A phenylalanine sits in a loop of the DM2 domain-containing protein from Phycodnaviridae, offering an aromatic ring in a site rich in lysine and arginine. That protein is our target, and the design facing it is an 88-residue helical minibinder. Every verdict on binding here comes from a prediction, and the structures too are computed rather than measured.

The target sequence: MSTDSTHTCDTCLCEITALRNELKSLTKIVRKIKSKLDDPNGEKSAKRAKNNGFNREQKISEELRTFLGLPEGQLVSRSTVTKSINEYVKANGLKHPDNGRILVLDQKLRDLLKPPADVQVTFLNLQKFLSPHYTKVEA

The starting binder: SKRRRDRMEIKQLIKENYYGILDEDAEDYYGTSLKELDLEDIEDLFEEDDSAKTMFNWLTEIIMDNFGFSKKEAKEVIYEAFDEGKNQ

Predicted complex (target, then binder):
Amino acid sequence: MSTDSTHTCDTCLCEITALRNELKSLTKIVRKIKSKLDDPNGEKSAKRAKNNGFNREQKISEELRTFLGLPEGQLVSRSTVTKSINEYVKANGLKHPDNGRILVLDQKLRDLLKPPADVQVTFLNLQKFLSPHYTKVEA
Amino acid sequence: SKRRRDRMEIKQLIKENYYGILDEDAEDYYGTSLKELDLEDIEDLFEEDDSAKTMFNWLTEIIMDNFGFSKKEAKEVIYEAFDEGKNQ
């Protein structure tokens, strides 16, 4: 038997918080159940994961296609492009000698990425300079 | 400190360059944007979605190799960056 001394404000907040957490957990379960009902063997989910976000294959610009040496019309993911650029950097020794996270661009890569003069290109901001090559594709 | 500056730089670059990509994965996986997810949901996304996992592994590798972070520290910074990106 509890008294009224700790009542309403603190106890209600704890119970409201617990109910909110339970609701969030239930919502997650419902989403997973719905996904299983819509895709019982996981085939659609596996296809979506392969073709979404970082792994989504998409059209690329002519400049990027030519840089990568790919045939016309080939779709490429951000992950594949990023790996290819990384390999190019390693093969051509384009890491800054004093700070390996900074790229020292050769002319070919500079013509592709076109960074502003006051911006250093790194492995972390590389996607910023690749982004126009994913969105500038002709229909 | 230098480590603190590096963490801030890493988080800013992730927010600027990778947040939108993960947001696509969240929309497909959960039917909602990253903005509506808590940290546990984001962790689950990185573990269960192949695209998100590929990005997470790439970022972890880059942070370890280029900033000298441990694997644990790199993962923590990545989680912090995406969680903070929800709040702009």

The ring is target Phe54, and binder Ile21, Thr54 and Met55 gather around it. The binder's first and third helices also cover target Phe123 and Leu124, while acidic residues on its second helix pair with target Lys28 and Lys32. Each candidate is built on the best design so far, and its edits carry forward only if it improves on that design.

The first candidate combines Ile21Tyr and Trp58Phe. Binder Ile21, on helix 1, rests against target Gly53 and Phe54, and Trp58, on helix 3, against target Thr82 and Asn86. The pair is predicted to underperform the starting design. No reliable pose emerges, so the contacts offer no explanation, and neither edit can be singled out.

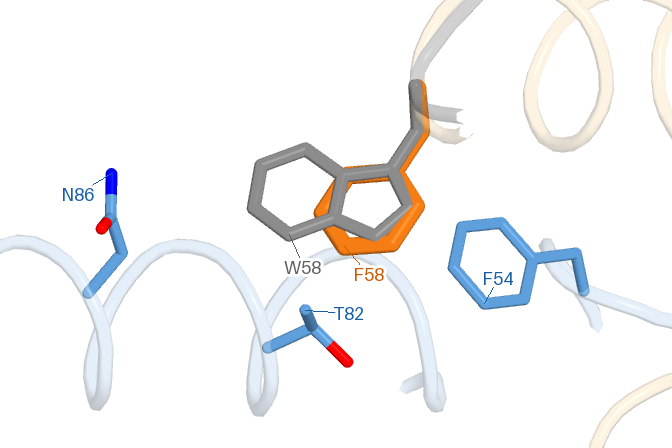
Trp58Phe laid onto the earlier pose near target Phe54, Thr82 and Asn86, with the old side chain gray, the new one orange and target residues blue. In every panel, a dashed line is a polar contact in that particular model; the description keeps to bonds found in a majority of the models.

Asp41Gln neutralizes a helix 2 residue that forms a salt bridge with target Lys28. Once it is in place, the binder is expected to bind about as before. The glutamine only grazes target Arg31, and binder Glu40 also loses target Lys28. New bridges may compensate, linking binder Asp44 to target Arg31 and binder Glu47 to target Lys28.

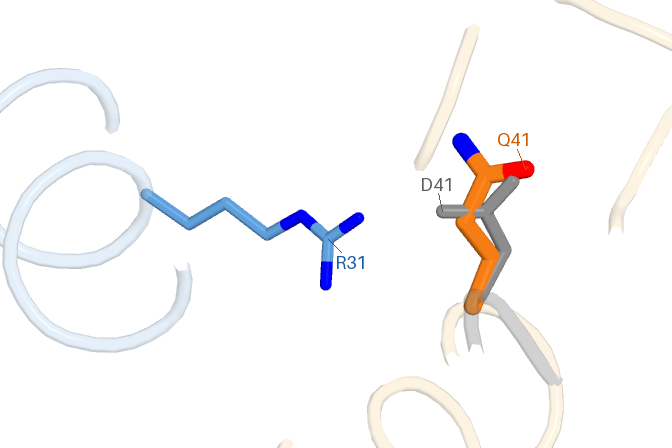
Asp41Gln near target Arg31, with the old binder laid onto the new pose.

Leu13Glu puts an acid on helix 1, where the leucine leans on target Leu124. Here's what it does: it raises predicted affinity, and the edit is kept. Glu13 still meets target Leu124 and adds Asn125, although binder Thr54 lets go of target Asn55. Glutamate's carbon stem probably preserves the packing while its tip suits the polar, positive surroundings.

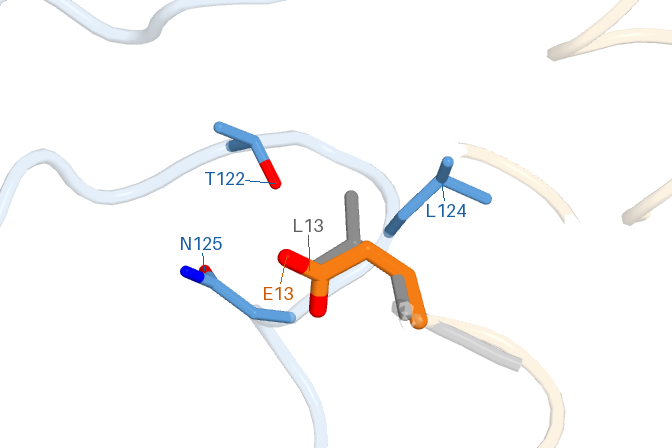
Leu13Glu beside target Thr122, Leu124 and Asn125.

Leu37Glu changes a binder loop residue that just brushes target Arg31. In this model, it appears to leave the binder worse at binding. Glu37 finds no steady partner, the pose shifts, and links such as binder Glu40's salt bridge to target Lys28 disappear. The leucine may help hold the binder's own helices in position.

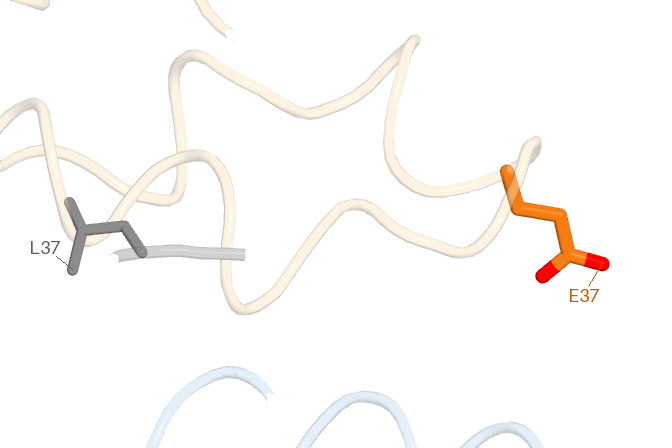
Leu37Glu, with the old binder laid onto the new pose and no target residue close enough to draw.

Asp50Asn removes a charge from helix 3, at a position skimming target Asn55. Against the best design so far, the prediction is roughly a tie. Asn50 is just as peripheral, and binder Thr54 regains its hydrogen bond to target Asn55 without evident benefit.

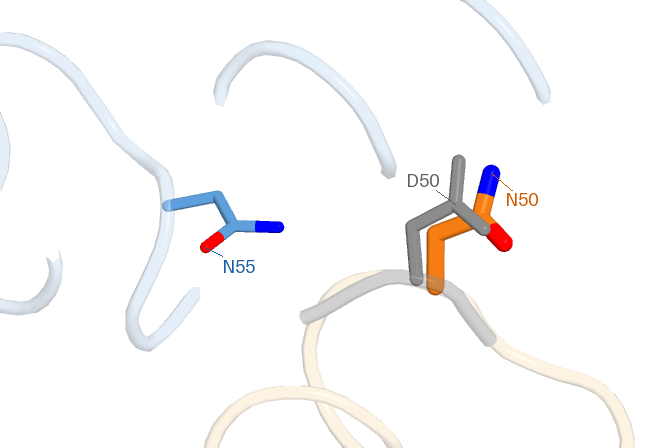
Asp50Asn next to target Asn55.

Asp50Glu and Trp58Ile come together on helix 3, where the aspartate skims target Asn55 and the tryptophan covers target Thr82, Asn86 and Phe123. With both in place, the binder is predicted to bind more tightly, and both stay. Glu50 makes only light contact, while Ile58 settles against target Phe54, Ser79 and Lys83. Binder Tyr18 also reaches target Phe54, and binder Asp65 gains a backbone hydrogen bond to target Lys95. A compact side chain may seat the helix better, but the two edits cannot be separated.

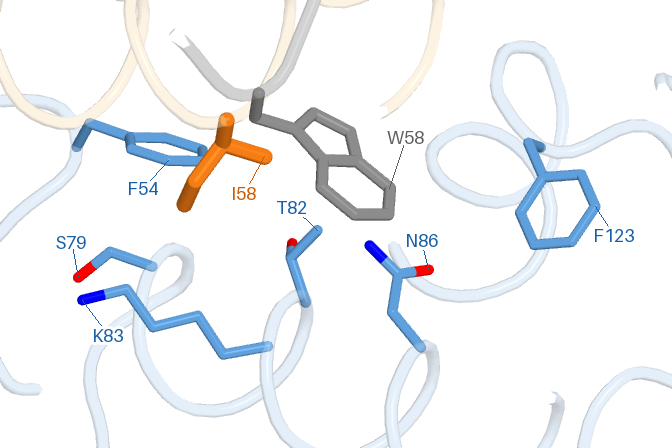
Trp58Ile among target Phe54, Ser79, Thr82, Lys83, Asn86 and Phe123.

Glu36Asp shortens a binder loop residue with no lasting target contact. It leaves computed affinity essentially unchanged. The aspartate has no partner either and carries the same charge, which probably explains the indifference.

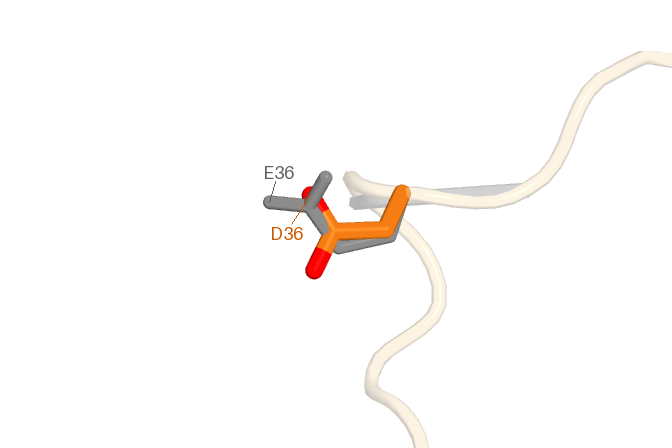
Glu36Asp, with the old binder laid onto the new pose and no target residue in drawing range.

Glu24His alters a helix 1 residue at the fringe of target Asn52, Gly53 and Arg56. The modelled binder appears no better or worse at binding. His24 lies against target Arg48, Asn51 and Asn52 and hydrogen-bonds to the Asn51 backbone, but binder Asp28 comes away from target Arg48. The gains and losses may cancel.

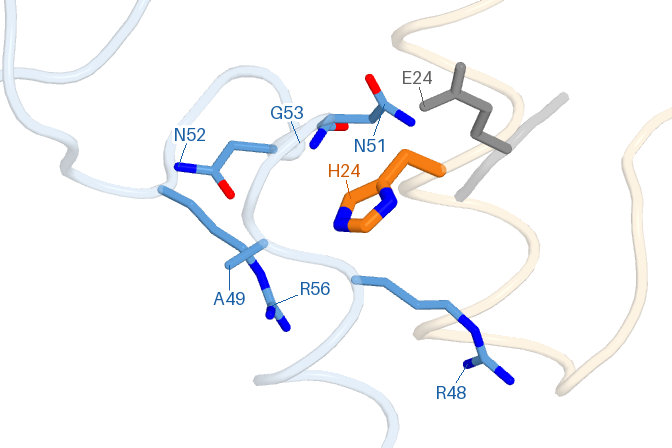
Glu24His with target Arg48, Asn51, Asn52, Gly53 and Arg56.

Next come Asp49Val and Asn66Ile. Binder Asp49, in a loop, has no steady partner, while Asn66, on helix 3, hydrogen-bonds to target Lys95, touches target Phe123 and pairs backbones with target Arg101. This candidate is predicted to fall far short of the best design so far. It has no dependable pose to inspect. Losing the asparagine's polar group is a plausible cause, though this pair alone cannot show it.

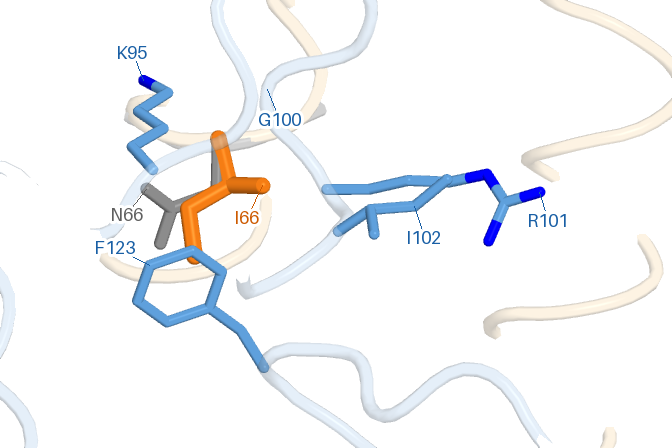
Asn66Ile laid onto the earlier pose near target Lys95, Gly100, Arg101 and Phe123.

Asp49Asn swaps that same unpartnered loop acid for an amide. Once the swap is made, the binder is expected to hold the target more tightly, and the edit carries forward. Asn49 merely grazes target Ala49, but binder Glu24 now meets target Gly53, and binder Asn66 hydrogen-bonds to the backbone of target Gly100. The benefit may be indirect, through how the loop positions helix 3.

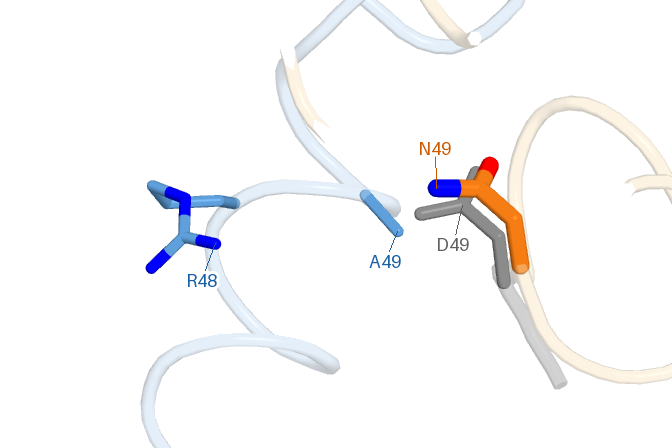
Asp49Asn near target Arg48 and Ala49.

Ile21Val trims one carbon from a binder residue nestled against target Gly53, Phe54 and Arg78. Here's the effect: predicted affinity falls. Valine keeps the first two contacts but no longer reaches Arg78, suggesting that length matters here.

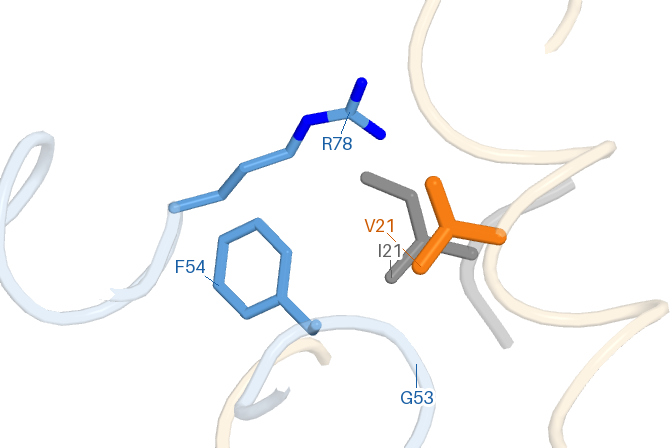
Ile21Val facing target Gly53, Phe54 and Arg78.

Asp6Tyr and Ile10Trp add two aromatics to helix 1, where Asp6 brushes target Arg101 and Ile10 rests on target Leu124. In the model, they appear to weaken binding. Tyr6 hardly reaches target Asn99, and Trp10 spreads over target Arg101 and Leu124. Meanwhile, binder Asn66 loses its bonds to target Gly100 and Arg101, and binder Phe67 leaves target Leu124. Bulk from either edit may be displacing helix 3.

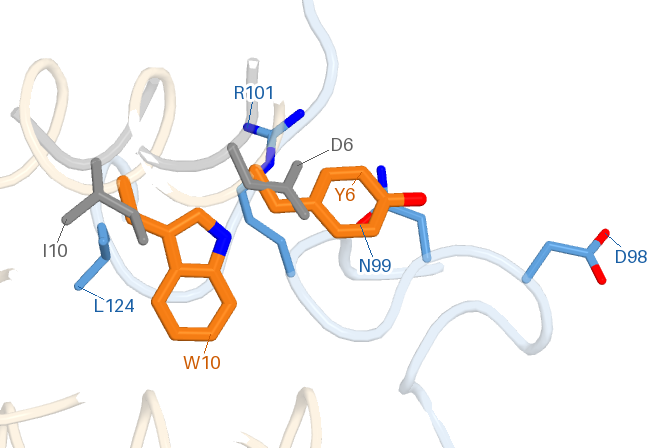
Ile10Trp and Asp6Tyr with target Asp98, Asn99, Arg101 and Leu124.

Asp65Glu lengthens a helix 3 residue whose backbone hydrogen-bonds to target Lys95. Its predicted standing is about level with the best design so far. The bond survives, presumably because it does not depend on side-chain length.

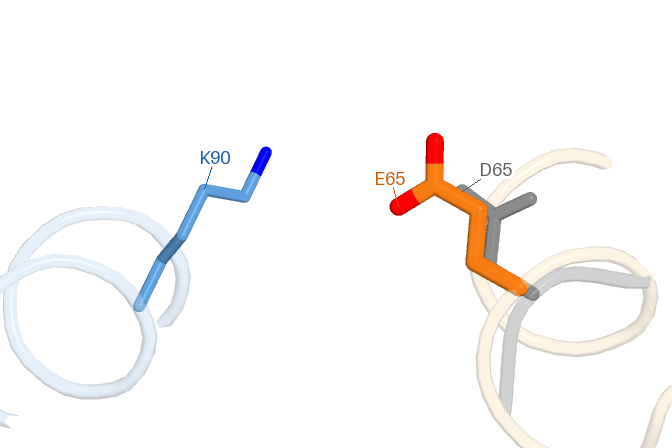
Asp65Glu near target Lys90.

Leu59Arg places a positive charge on helix 3, where the leucine makes only glancing contact with target Leu124. With arginine there, the binder is predicted to bind far more loosely. Arg59 scarcely meets target Phe123, and helix 1 loses packing against target Arg78, Arg101 and Asn125. The leucine probably supports the binder's own core, where a long, charged side chain would fit poorly.

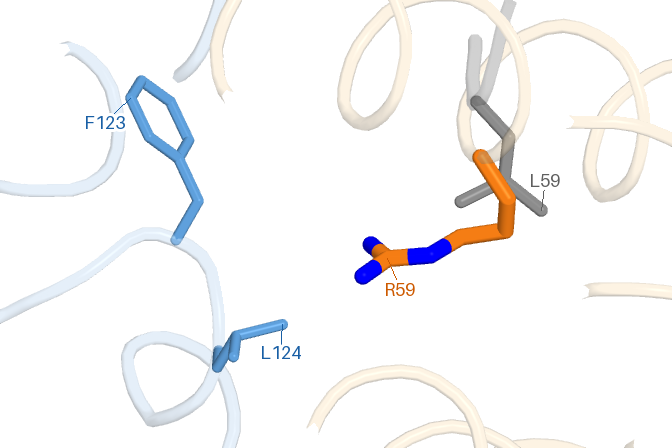
Leu59Arg beside target Phe123 and Leu124.

Ile10Ala and Tyr18Trp shrink one helix 1 residue and enlarge another. Ile10 sits on target Leu124, while Tyr18 contacts target Phe54 and Gln127, hydrogen-bonding to the latter. Together they keep predicted affinity about where it is. Ala10 nearly loses its partner, but Trp18 retains both neighbors and bonds to the backbone of target Leu124. One edit may offset the other.

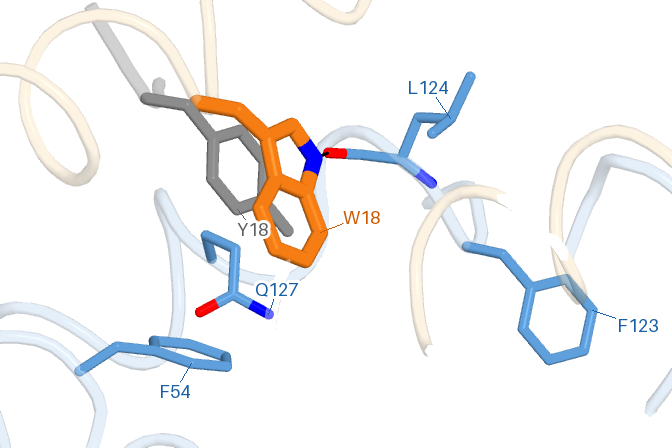
Tyr18Trp among target Phe54, Phe123, Leu124 and Gln127.

Tyr30Phe and Leu59Ile follow. Binder Tyr30, on helix 1, lies against target Arg31 and makes a backbone hydrogen bond to it, while binder Leu59 grazes target Leu124. The modelled binder appears worse at binding. Phe30 is left brushing target Lys32, Ile59 stays marginal, and hydrogen bonds to target Asn55 and Gln127 vanish elsewhere. Either the missing hydroxyl or the altered branching could be unsettling the helices.

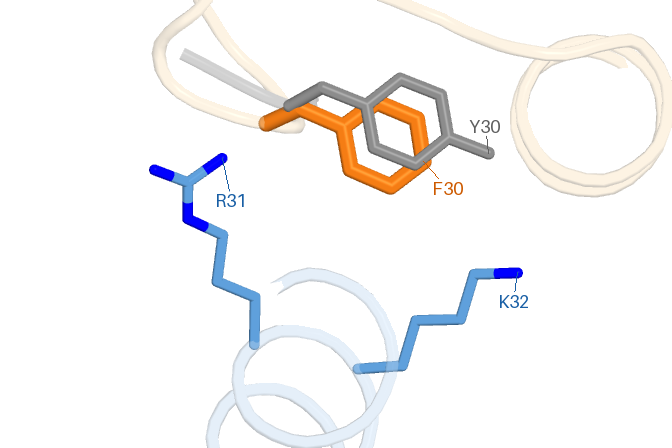
Tyr30Phe near target Arg31 and Lys32.

Asn66Ile now appears alone. The binder's asparagine bonds to the backbone of target Gly100, pairs backbones with target Arg101 and touches target Phe123. The candidate is predicted to trail the best design so far by a wide margin. Isoleucine still contacts Arg101 and Phe123, but both hydrogen bonds go, as does binder Asp65's bond to target Lys95. Packing apparently cannot replace this polar network, and this edit could account for the earlier result with Asp49Val.

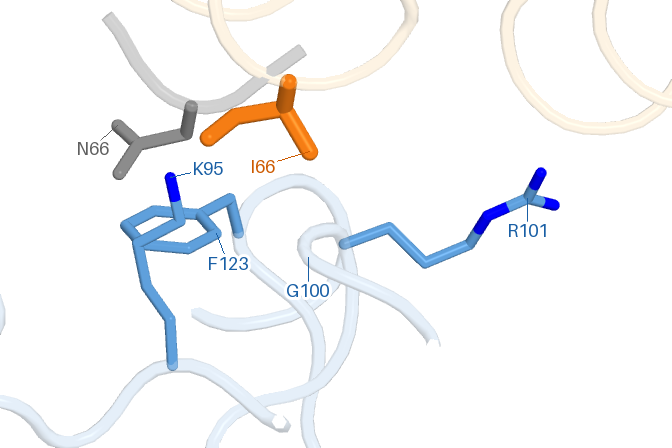
Asn66Ile with target Lys95, Gly100, Arg101 and Phe123.

Ile21Tyr also returns alone, at the binder position touching target Gly53, Phe54 and Arg78. Once tyrosine is installed, the binder is predicted to bind more tightly, and the edit is kept. Tyr21 retains all three contacts and adds a hydrogen bond to Arg78, consistent with valine's hint that reach matters. The first candidate's result may therefore reflect Trp58Phe, or the different binder sequence around it.

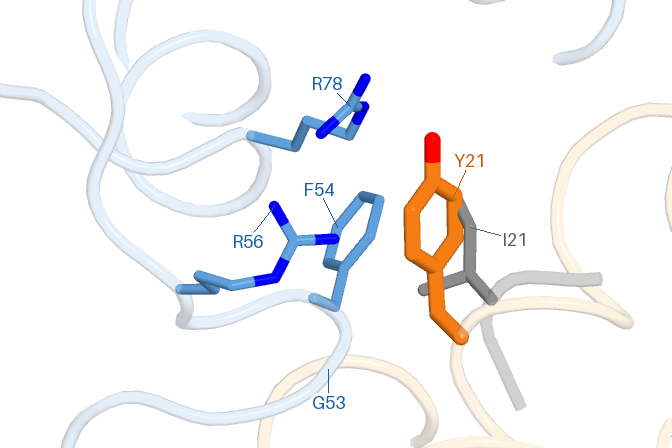
Ile21Tyr facing target Gly53, Phe54, Arg56 and Arg78.

Glu48Arg reverses a charge on helix 2, at a position that by now has no steady target partner. Here's what that does: computed affinity stays about the same. The binder's new arginine finds no partner either, probably leaving its charge too remote to matter.

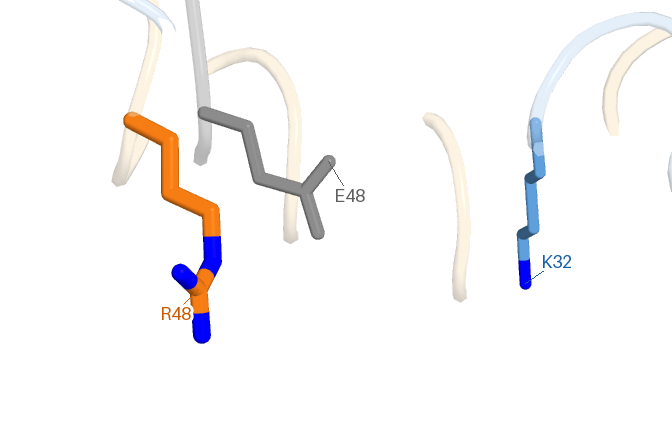
Glu48Arg with target Lys32.

The best design overall carries Leu13Glu, Ile21Tyr, Asp49Asn, Asp50Glu and Trp58Ile. It is predicted to bind far better than the start, with a confidently modelled interface.

Its sequence: SKRRRDRMEIKQEIKENYYGYLDEDAEDYYGTSLKELDLEDIEDLFEENESAKTMFNILTEIIMDNFGFSKKEAKEVIYEAFDEGKNQ

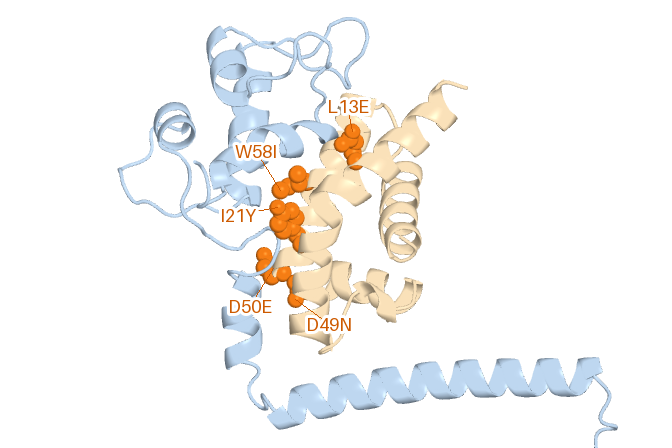
The whole final complex, with the target pale blue, the binder pale orange and side chains that differ from the start as orange spheres.

So what does this target want? The predictions favor a close-fitting nonpolar collar around target Phe54, made of binder Tyr18, Tyr21, Met55 and Ile58. Position 21 does best with a side chain that can reach and hydrogen-bond to target Arg78, and isoleucine at 58 is favored at least in company with Glu50. Nearby, the small hydroxyl residues Ser51 and Thr54 of the binder hydrogen-bond to the target's loop, and binder position 49 prefers asparagine to aspartate.

A second patch, target Phe123 and Leu124, takes hydrophobic binder residues Ile10, Ile62 and Phe67, with glutamate favored at its edge in position 13. Beside it, the predictions strongly favor a hydrogen-bonding asparagine over isoleucine at binder position 66. Around the rim, binder acids answer target bases: Asp6 and Glu9 meet Arg101, Glu16 meets Lys128, Glu24 meets Arg56, Asp28 meets Arg48, and Glu40 and Asp41 meet Lys28.

On the binder, the predictions argue against shortening position 21, putting charges in place of Leu37 or Leu59, pairing bulky aromatics at 6 and 10, or combining Tyr30Phe with Leu59Ile. Even a leucine that hardly meets the target can be worth keeping, probably because it holds the interface in shape.